The target is a YdhG-like domain-containing protein from Campylobacterales, and the sequence used may be a single domain of it. The site is a helical surface and its adjoining loops, approached by an antibody Fv.

Target sequence: MKRTSFEKDINGEYAELFLSVRDFIKICIGNDVKEKYSENITTLYSKEGGFCYIKVKDDYIHIGWFRGRHIADKYNFLFGKGKTIRGQKIYKLDKIARDTIKYYVNKTLIFLFEYNGLKNLKNN

Starting binder: VH: QVQLVQSGAEVKKPGASVKVSCKAFGYTFTGYSIHWVRQAPGQGLEWVGWIIVLLGNTRYAQKFQGRVTMTRDTSISTAYMELSRLRSDDTAVYYCARVNLELGHNVLAYWGQGTMVTVSS VL: DIQMTQSPSSVSASVGDRVTIACQASQSIRDRLNWYQQRPGKAPQLLIYKASNLASGVPSRFSGSGSGTDFTLTINSLQPEDFATYYCQQYVKIPLTFGGGTKLEIK

Backbone model:
Amino acid sequence: MKRTSFEKDINGEYAELFLSVRDFIKICIGNDVKEKYSENITTLYSKEGGFCYIKVKDDYIHIGWFRGRHIADKYNFLFGKGKTIRGQKIYKLDKIARDTIKYYVNKTLIFLFEYNGLKNLKNN
Amino acid sequence: QVQLVQSGAEVKKPGASVKVSCKAFGYTFTGYSIHWVRQAPGQGLEWVGWIIVLLGNTRYAQKFQGRVTMTRDTSISTAYMELSRLRSDDTAVYYCARVNLELGHNVLAYWGQGTMVTVSS
Amino acid sequence: DIQMTQSPSSVSASVGDRVTIACQASQSIRDRLNWYQQRPGKAPQLLIYKASNLASGVPSRFSGSGSGTDFTLTINSLQPEDFATYYCQQYVKIPLTFGGGTKLEIK
């Protein structure tokens, strides 16, 4: 396996912003957050499931929210036409960016708990 | 107006440590990273590393890994750089610098006055 | 790491002269190049960012050009306050790296 997206992003022009966004998302998710590294993306997940991927794109950090189609988007910052994933662009980790990231993490967590709860009910 | 004010000159013996401070004025301290750059007498500029003030994350040039620690105290808007196991070739002026994100990432627009650290036996 | 090479290491010139300072990167940095001016005993000051943009308050006699690996700083009519050392710095990759400097001296 050649260089991962993570290795490129932490050594590039936007490394500071990438690491700021990555670490802020991890804080919002909590103590059991884990990372997966691939050629194209860095994925953040927990035992409840996947939250998002991140990467540097052009001059911003692209966050791909895995459950973006299914979560409420009160800020209207989510974009894209994928099956379930919706994007968010972060140019600066200001108060608005932090508030919106926290919101999308919380909505993803709620979705994951409901999803996992439904699976458990069907199995019982 | 943005201003970075550094601690005074230090004279140290080889093997000691030094801790340089950088107090920020005129802006929201947690909104920008602080970089550290040094300059040996008669020499050029050398990047030591940076600290993301908001989260406390650091990145160091490989040459300084294991000897440098960058920290901050957000309650007094102050960043710190500590360099341990000093040697004579660590003699330099140490600058803190702040980025101006409107100009671009890693554009060091604001500089402290520098702190001379002299390491002599 | 990206190595930055400046030439010449020093240049002597008179007030009113036009001076050109070169900076070369070991690999493409696109236009992610800053220039700094450092007067004796002072901290560096940002002069030019993104290869060609003047920082606030910098006189129009300064200009920067280039992309890829080859860059130049030009001073069109030297003033007494321009006698200083000039550094280029790439910011496309971590670690940030500087050129060795060009000292501009009065003739």
């Amino acid at each position: 396996m050649k260089r991962t997206s993570f290795e490129k992003d932490i050594n590039g022009e936007y490394a500071e912003l990438f690491l700021s966004v990555r670490d802020f998302i991890k804080i919002c998710i909590g103590n059991d957050v884990k990372e997966k590294y691939s050629e194209n993306i860095t994925t953040l997940y927990s035992k409840e499931g996947g939250f998002c991927y991140i990467k540097v794109k052009d001059d911003y950090i692209h966050i791909g929210w895995f459950r973006g189609r299914h979560i409420a988007d009160k800020y209207n910052f989510l974009f894209g036409k994928g099956k379930t994933i919706r994007g968010q662009k972060i140019y600066k980790l200001d108060k608005i960016a932090r508030d919106t990231i926290k919101y999308y993490v919380n909505k993803t967590l709620i979705f994951l708990f409901e999803y996992n709860g439904l699976k458990n009910l069907k199995n019982n | 107006q943005v201003q970075l004010v550094q601690s005074g000159a230090e004279v140290k013996k080889p093997g000691a440590s030094v801790k340089v401070s950088c107090k920020a004025f005129g802006y929201t301290f947690t909104g920008y990273s602080i970089h550290w750059v040094r300059q040996a007498p008669g020499q050029g500029l050398e990047w030591v590393g940076w600290i993301i003030v908001l989260l406390g994350n650091t990145r160091y040039a490989q040459k300084f890994q294991g000897r440098v620690t960058m920290t901050r105290d957000t309650s007094i808007s102050t960043a710190y750089m500590e360099l341990s196991r000093l040697r004579s070739d660590d003699t330099a002026v140490y600058y803190c610098a702040r980025v101006n994100l409107e100009l671009g990432h890693n554009v060091l627009a604001y500089w402290g006055q520098g702190t001379m650290v002299t390491v002599s036996s | 790491d990206i190595q930055m090479t400046q030439s010449p290491s020093s240049v002597s010139a008179s007030v009113g002269d036009r001076v050109t300072i070169a900076c070369q990167a070991s690999q493409s940095i696109r236009d992610r190049l800053n220039w700094y001016q450092q007067r004796p005993g002072k901290a560096p000051q940002l002069l030019i960012y993104k290869a060609s943009n003047l920082a606030s308050g910098v006189p129009s006699r300064f200009s920067g050009s280039g992309s890829g690996t080859d860059f130049t700083l030009t001073i069109n009519s030297l003033q007494p306050e321009d006698f200083a050392t000039y550094y280029c710095q790439q910011y496309v990759k971590i670690p940030l790296t500087f050129g060795g400097g060009t000292k501009l001296e009065i003739k």

Binder residues are marked HC (heavy chain) or LC (light chain) and numbered sequentially along each chain, not by an antibody scheme. All structures and binding changes here are computed predictions, not measurements.

In the starting model, the HC loops meet the target helix around Glu16 and Asp23, while the LC loops meet target Asn11 and Glu13. Each mutant is made from the running best, initially the starting binder.

## Mutant 1

Problem: Does LC Ile94→Leu help or harm binding?

Solution: It harms predicted binding and is dropped. This CDR-L3 position keeps its backbone hydrogen bond with target Asn11, but leucine no longer rests against that residue. Moving the side chain's branch point probably loosens the fit here.

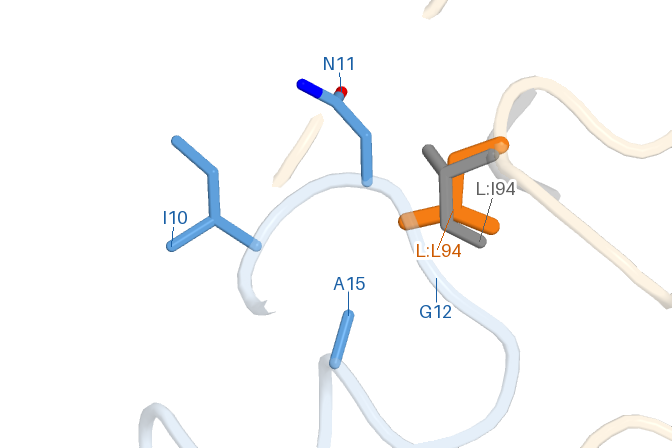
LC Ile94→Leu, with the old side chain gray, the new one orange, and target Ile10, Asn11, Gly12 and Ala15 blue. The close-ups each come from a single predicted structure, whose polar contacts are dashed; the text goes by what most predictions agree on, which may be fewer bonds.

## Mutant 2

Problem: How does HC Leu55→Phe bind compared with the running best?

Solution: It is predicted to bind more tightly and becomes the running best. Leucine, in CDR-H2, touches target Ser20 and Asp23. Phenylalanine keeps both and also reaches target Phe24, Ile27 and Leu93. The larger ring appears to cover a hydrophobic patch that leucine leaves open. HC Ser33 also gains a backbone hydrogen bond to target Glu16.

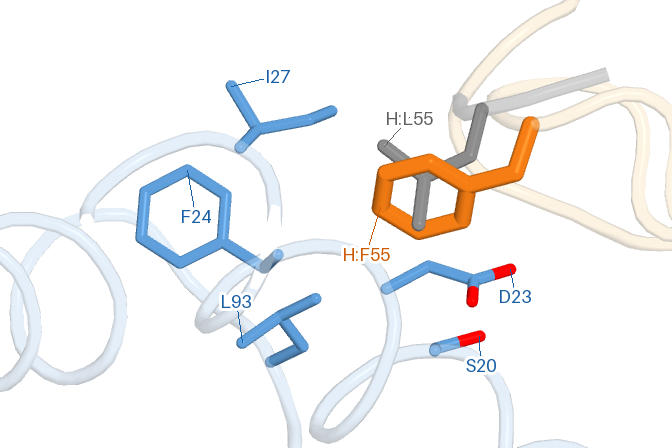
HC Leu55→Phe with target Ser20, Asp23, Phe24, Ile27 and Leu93.

## Mutant 3

Problem: Will HC Ile52→Pro with LC Arg30→Gln engage the target more strongly?

Solution: No, far less strongly in the prediction, so neither is kept. Beforehand, the CDR-H2 isoleucine lies against target Glu16 and Leu19, and the CDR-L1 arginine forms a salt bridge with target Glu13. The mutant cannot be placed reliably. Proline may distort its loop, and glutamine removes a complementary charge, but their effects cannot be separated.

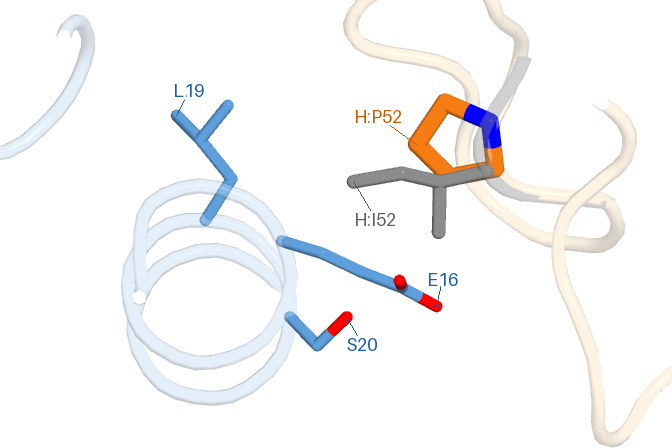
HC Ile52→Pro, laid onto the earlier pose, with target Glu16, Leu19 and Ser20.

## Mutant 4

Problem: Is binding tighter, looser or the same with LC Val92→Ile?

Solution: About the same, as modelled, and valine stays. Both residues hydrogen-bond from the CDR-L3 backbone to the backbone of target Glu13, a contact that gains nothing obvious from an extra side-chain carbon.

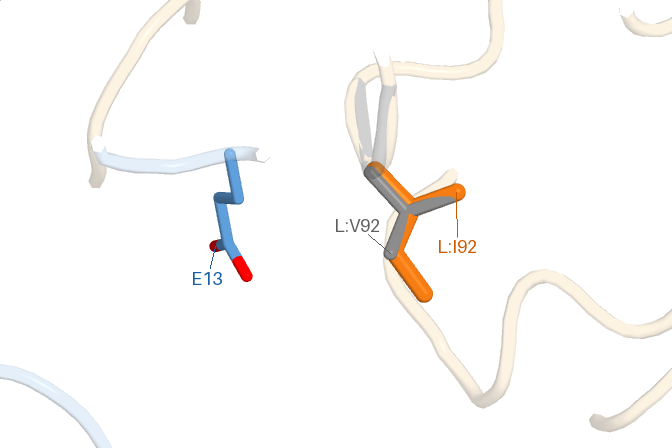
LC Val92→Ile with target Glu13.

## Mutant 5

Problem: Does HC Val99→Asp make the binder bind better?

Solution: No, predicted binding is far worse, and valine stays. This CDR-H3 valine has no consistent target contact, and the mutant's pose is uncertain, so contacts do not explain the loss. A charge at the base of the loop may disturb its shape.

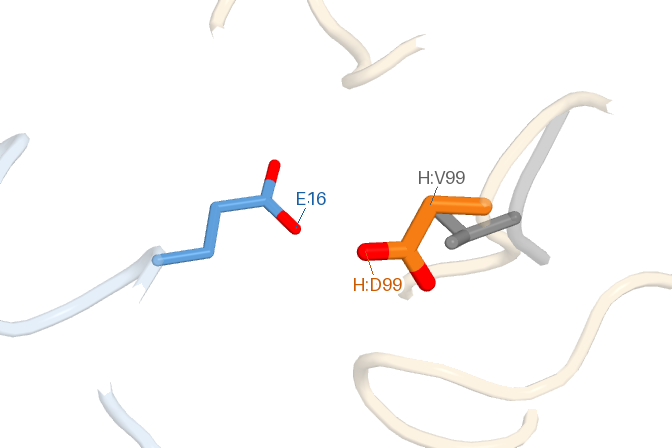
HC Val99→Asp, laid onto the earlier pose, with target Glu16.

## Mutant 6

Problem: What do HC Tyr32→His and LC Val92→Glu together do to binding?

Solution: They leave computed binding about unchanged and are not kept. In CDR-H1, histidine hydrogen-bonds to target Glu16, which tyrosine only grazes. The new LC glutamate loses the backbone bond to target Glu13.

The binder also shifts: HC Phe55 gains target Phe6 and Ile10 but leaves Ser20, while HC Trp50 and HC Ile52 come away from target Glu16. Gains and losses may cancel.

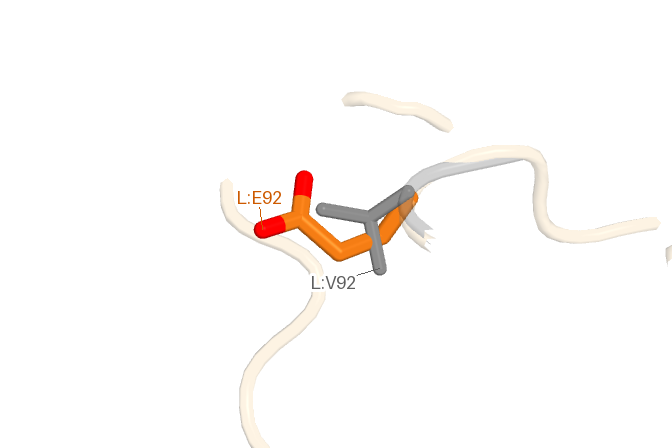
LC Val92→Glu, with the old binder laid onto the new pose and no target residue close enough to draw.

## Mutant 7

Problem: Does HC Glu102→Arg help or harm?

Solution: Neither, really, in the prediction, so glutamate stays. Neither side chain holds a steady target contact from this CDR-H3 position, which may be why reversing the charge matters so little.

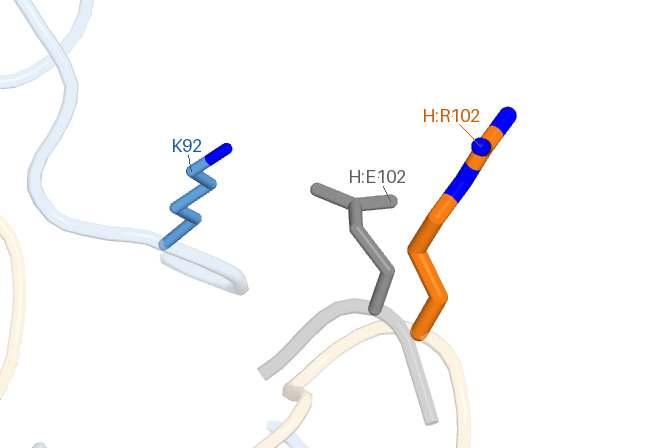
HC Glu102→Arg with target Lys92.

## Mutant 8

Problem: How does HC Phe55→Thr with HC Arg59→Asn compare with the running best?

Solution: It is predicted to bind far more weakly and is discarded. Threonine hydrogen-bonds to target Asp23 but gives up the Phe24, Ile27 and Leu93 patch. Asparagine, shorter than arginine, loses the hydrogen bonds to target Asn11 and the Ile10 backbone. HC Ile52 also loses its packing against target Glu16. Either replacement could account for the drop.

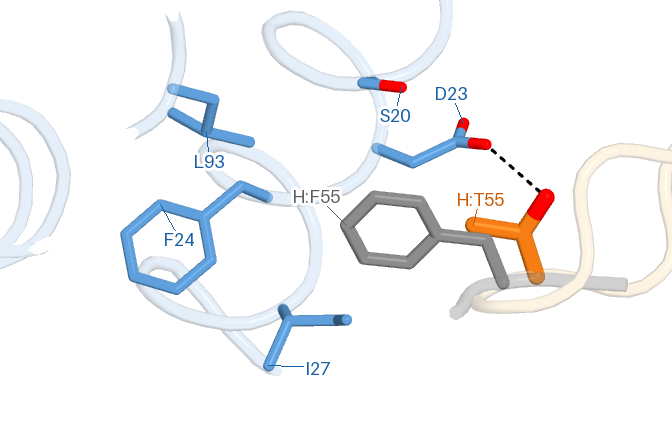
HC Phe55→Thr with target Ser20, Asp23, Phe24, Ile27 and Leu93.

## Mutant 9

Problem: Will HC Leu54→Glu with LC Ile94→Leu let the binder engage more strongly?

Solution: Yes, more strongly as modelled, and both enter the running best. The CDR-H2 leucine has no lasting target contact, whereas glutamate forms a salt bridge with target Arg98. LC Leu94 this time keeps both the backbone bond and the packing with target Asn11. Elsewhere, HC Arg59 settles against target Ile10, and LC Tyr91 stops packing against target Glu13.

Since LC Ile94→Leu alone is unfavorable in the starting binder, the new charge pair is a plausible explanation, but the glutamate is never tested alone.

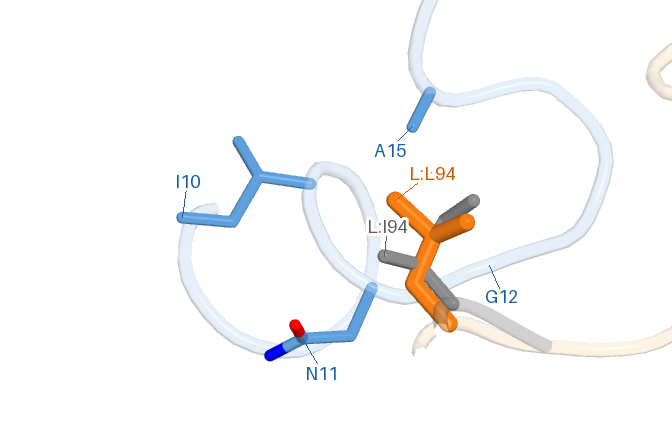
LC Ile94→Leu with target Ile10, Asn11, Gly12 and Ala15.

## Mutant 10

Problem: What is the verdict on HC Glu54→Asp with HC His105→Ala: tighter, looser or the same?

Solution: Much looser, by prediction, so both are dropped. Aspartate keeps the charge but loses the bridge to target Arg98, probably for lack of reach. In CDR-H3, alanine still touches target Glu13 and Tyr14 but misses Leu17, which histidine reaches. The loss cannot be assigned to one shortening.

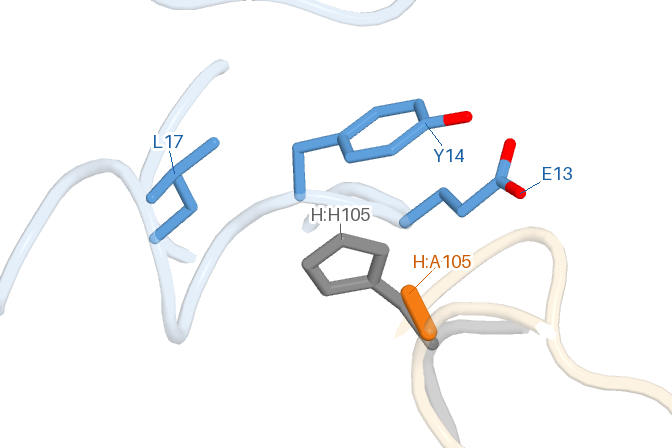
HC His105→Ala with target Glu13, Tyr14 and Leu17.

## Mutant 11

Problem: Does LC Val92→Ile make the current running best bind better?

Solution: No, expected binding stays about the same, and valine remains. The backbone bond to target Glu13 again survives. HC His105 loses contact with target Leu17 at no evident cost, suggesting that this contact is dispensable.

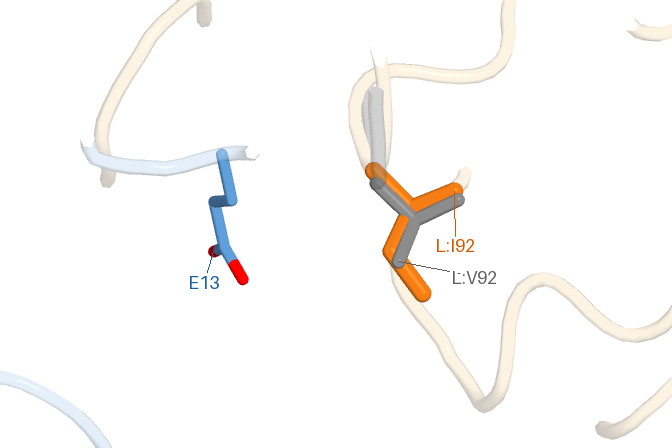
LC Val92→Ile beside target Glu13.

## Mutant 12

Problem: What does HC Val99→Lys do to binding?

Solution: It impairs predicted binding and is not kept. Valine only brushes target Glu16, while lysine forms a salt bridge with it. However, LC Lys93 now sits near the like-charged target Arg3, and HC His105 leaves target Leu17. With aspartate also unfavorable, this position seems to suit a compact, uncharged residue, even with a charged partner in reach.

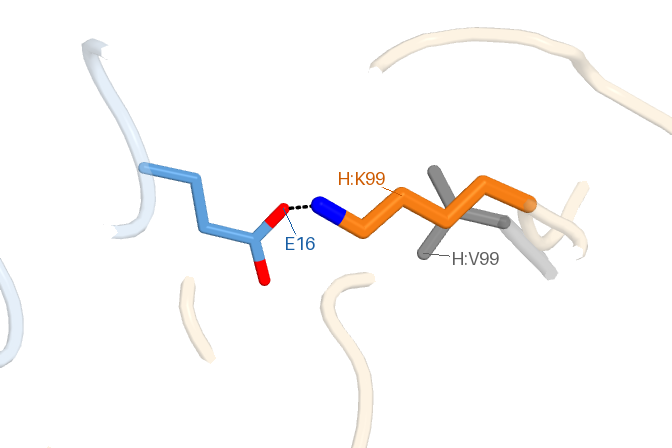
HC Val99→Lys with target Glu16.

## Mutant 13

Problem: Does HC Val53→Ile help or harm binding?

Solution: Neither, really, as computed, and valine stays. Although its CDR-H2 neighbors engage the target, this position makes no stable contact with either side chain.

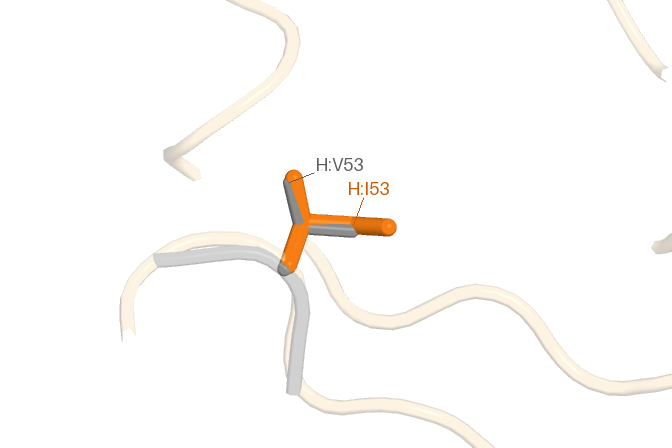
HC Val53→Ile, with no target residue close enough to draw.

## Mutant 14

Problem: How does LC Ala55→His bind relative to the running best?

Solution: It is predicted to bind much as the running best does and is not adopted. Neither alanine nor the larger histidine steadily reaches the target from this CDR-L2 position.

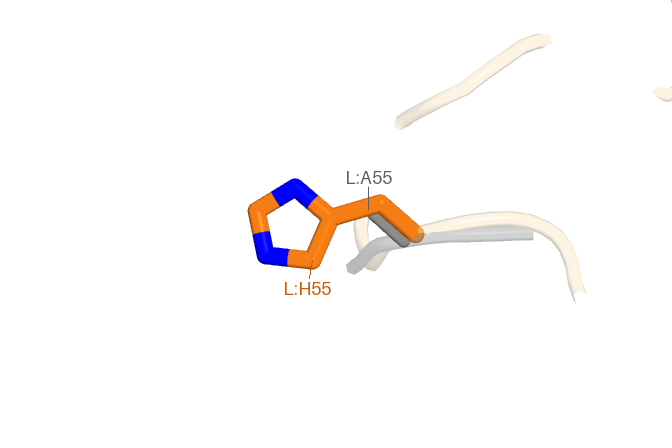
LC Ala55→His, with no target residue near enough to show.

## Mutant 15

Problem: Will HC Phe55→Tyr engage the target more strongly?

Solution: No, far less strongly in the model, so phenylalanine stays. The ring leaves the target's Phe24, Ile27 and Leu93 patch for Phe6 and Leu19, and hydrogen-bonds to target Arg22. In the shifted pose, HC Glu54 loses target Arg98 and approaches the like-charged Asp23. The hydrogen bonds from HC Asn57 to target Asp23 and HC Arg59 to target Ile10 also break.

The hydrophobic patch probably cannot accommodate the added hydroxyl, and the new contacts do not compensate.

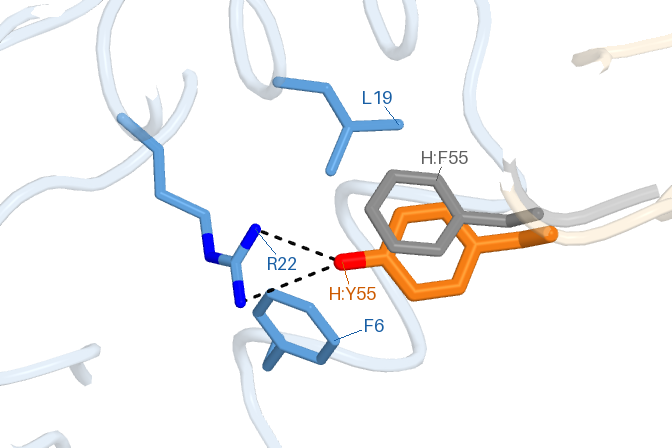
HC Phe55→Tyr, with the old binder laid onto the new pose, beside target Phe6, Leu19 and Arg22.

## Mutant 16

Problem: Does LC Lys93→Ser give tighter, looser or the same binding?

Solution: About the same, by prediction, and lysine stays. This CDR-L3 lysine only skims target Asn11, Gly12 and Glu13, and serine still skims the first two, so there seems little to lose.

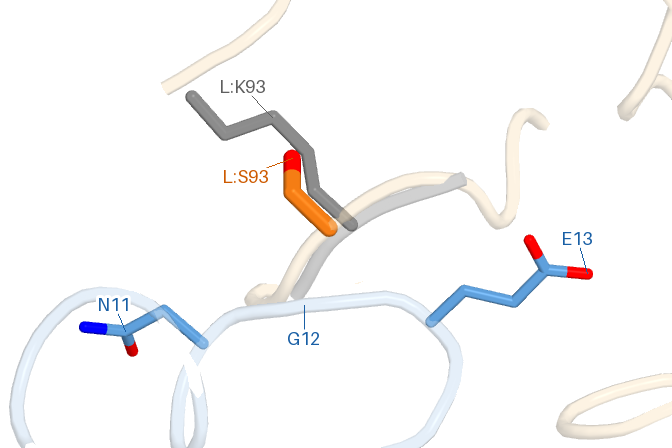
LC Lys93→Ser with target Asn11, Gly12 and Glu13.

## Mutant 17

Problem: Does HC Ser33→Tyr make the binder bind better?

Solution: No, it is predicted to bind far worse, and serine stays. This CDR-H1 serine hydrogen-bonds to target Glu16 through both backbone and side chain. Tyrosine merely leans against that glutamate, its ring probably too bulky to preserve the bonding geometry.

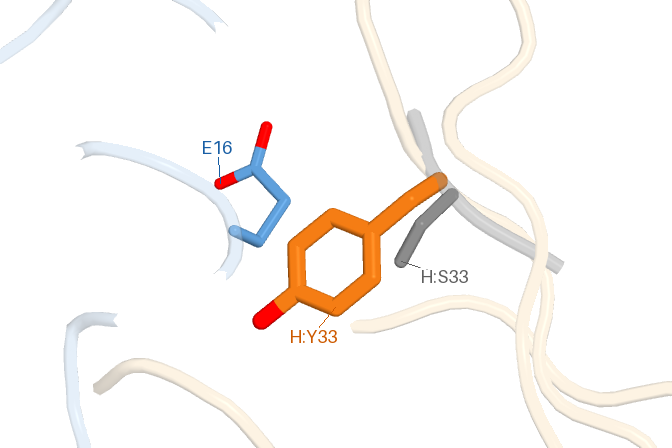
HC Ser33→Tyr with target Glu16.

## The final design

The overall best is mutant 9, carrying HC Leu54→Glu, HC Leu55→Phe and LC Ile94→Leu. It is predicted to bind far better than the starting binder, with a confidently modelled interface.

Final binder: VH: QVQLVQSGAEVKKPGASVKVSCKAFGYTFTGYSIHWVRQAPGQGLEWVGWIIVEFGNTRYAQKFQGRVTMTRDTSISTAYMELSRLRSDDTAVYYCARVNLELGHNVLAYWGQGTMVTVSS VL: DIQMTQSPSSVSASVGDRVTIACQASQSIRDRLNWYQQRPGKAPQLLIYKASNLASGVPSRFSGSGSGTDFTLTINSLQPEDFATYYCQQYVKLPLTFGGGTKLEIK

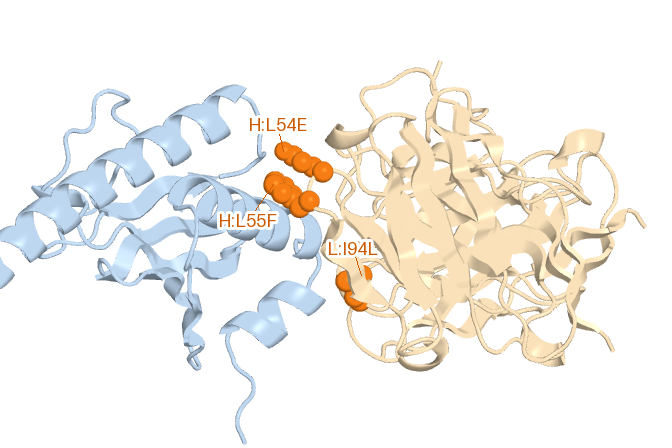
The final complex, with the target pale blue, the binder pale orange and the side chains that differ from the start as orange spheres.

## What this target wants

The predictions favor phenylalanine at HC 55, covering target Phe24, Ile27 and Leu93. They also appear to favor glutamate at HC 54, long enough to reach target Arg98, though that evidence comes from paired replacements. Target Glu16 suits a small hydrogen-bond donor at HC 33, with HC Trp50 and HC Ile52 packed alongside.

Polar contacts complete the modelled interface. HC Asn57 bonds to target Asp23, HC Arg59 to target Ile10 and Asn11, and HC Glu102 pairs with target Lys92. LC Arg30 and LC Arg32 supply positive charge for target Glu13, while LC 92 and LC 94 hold the same loop through their backbones. Most of these contacts are not tested individually.

The predictions disfavor tyrosine at HC 55 or HC 33 and either charge at HC 99. Proline at HC 52, glutamine at LC 30 and shorter residues at HC 54, 55, 59 and 105 also warrant caution, though they fare poorly only as tested in pairs. The replacements tried at HC 53 and at LC 55, 92 and 93 make little predicted difference.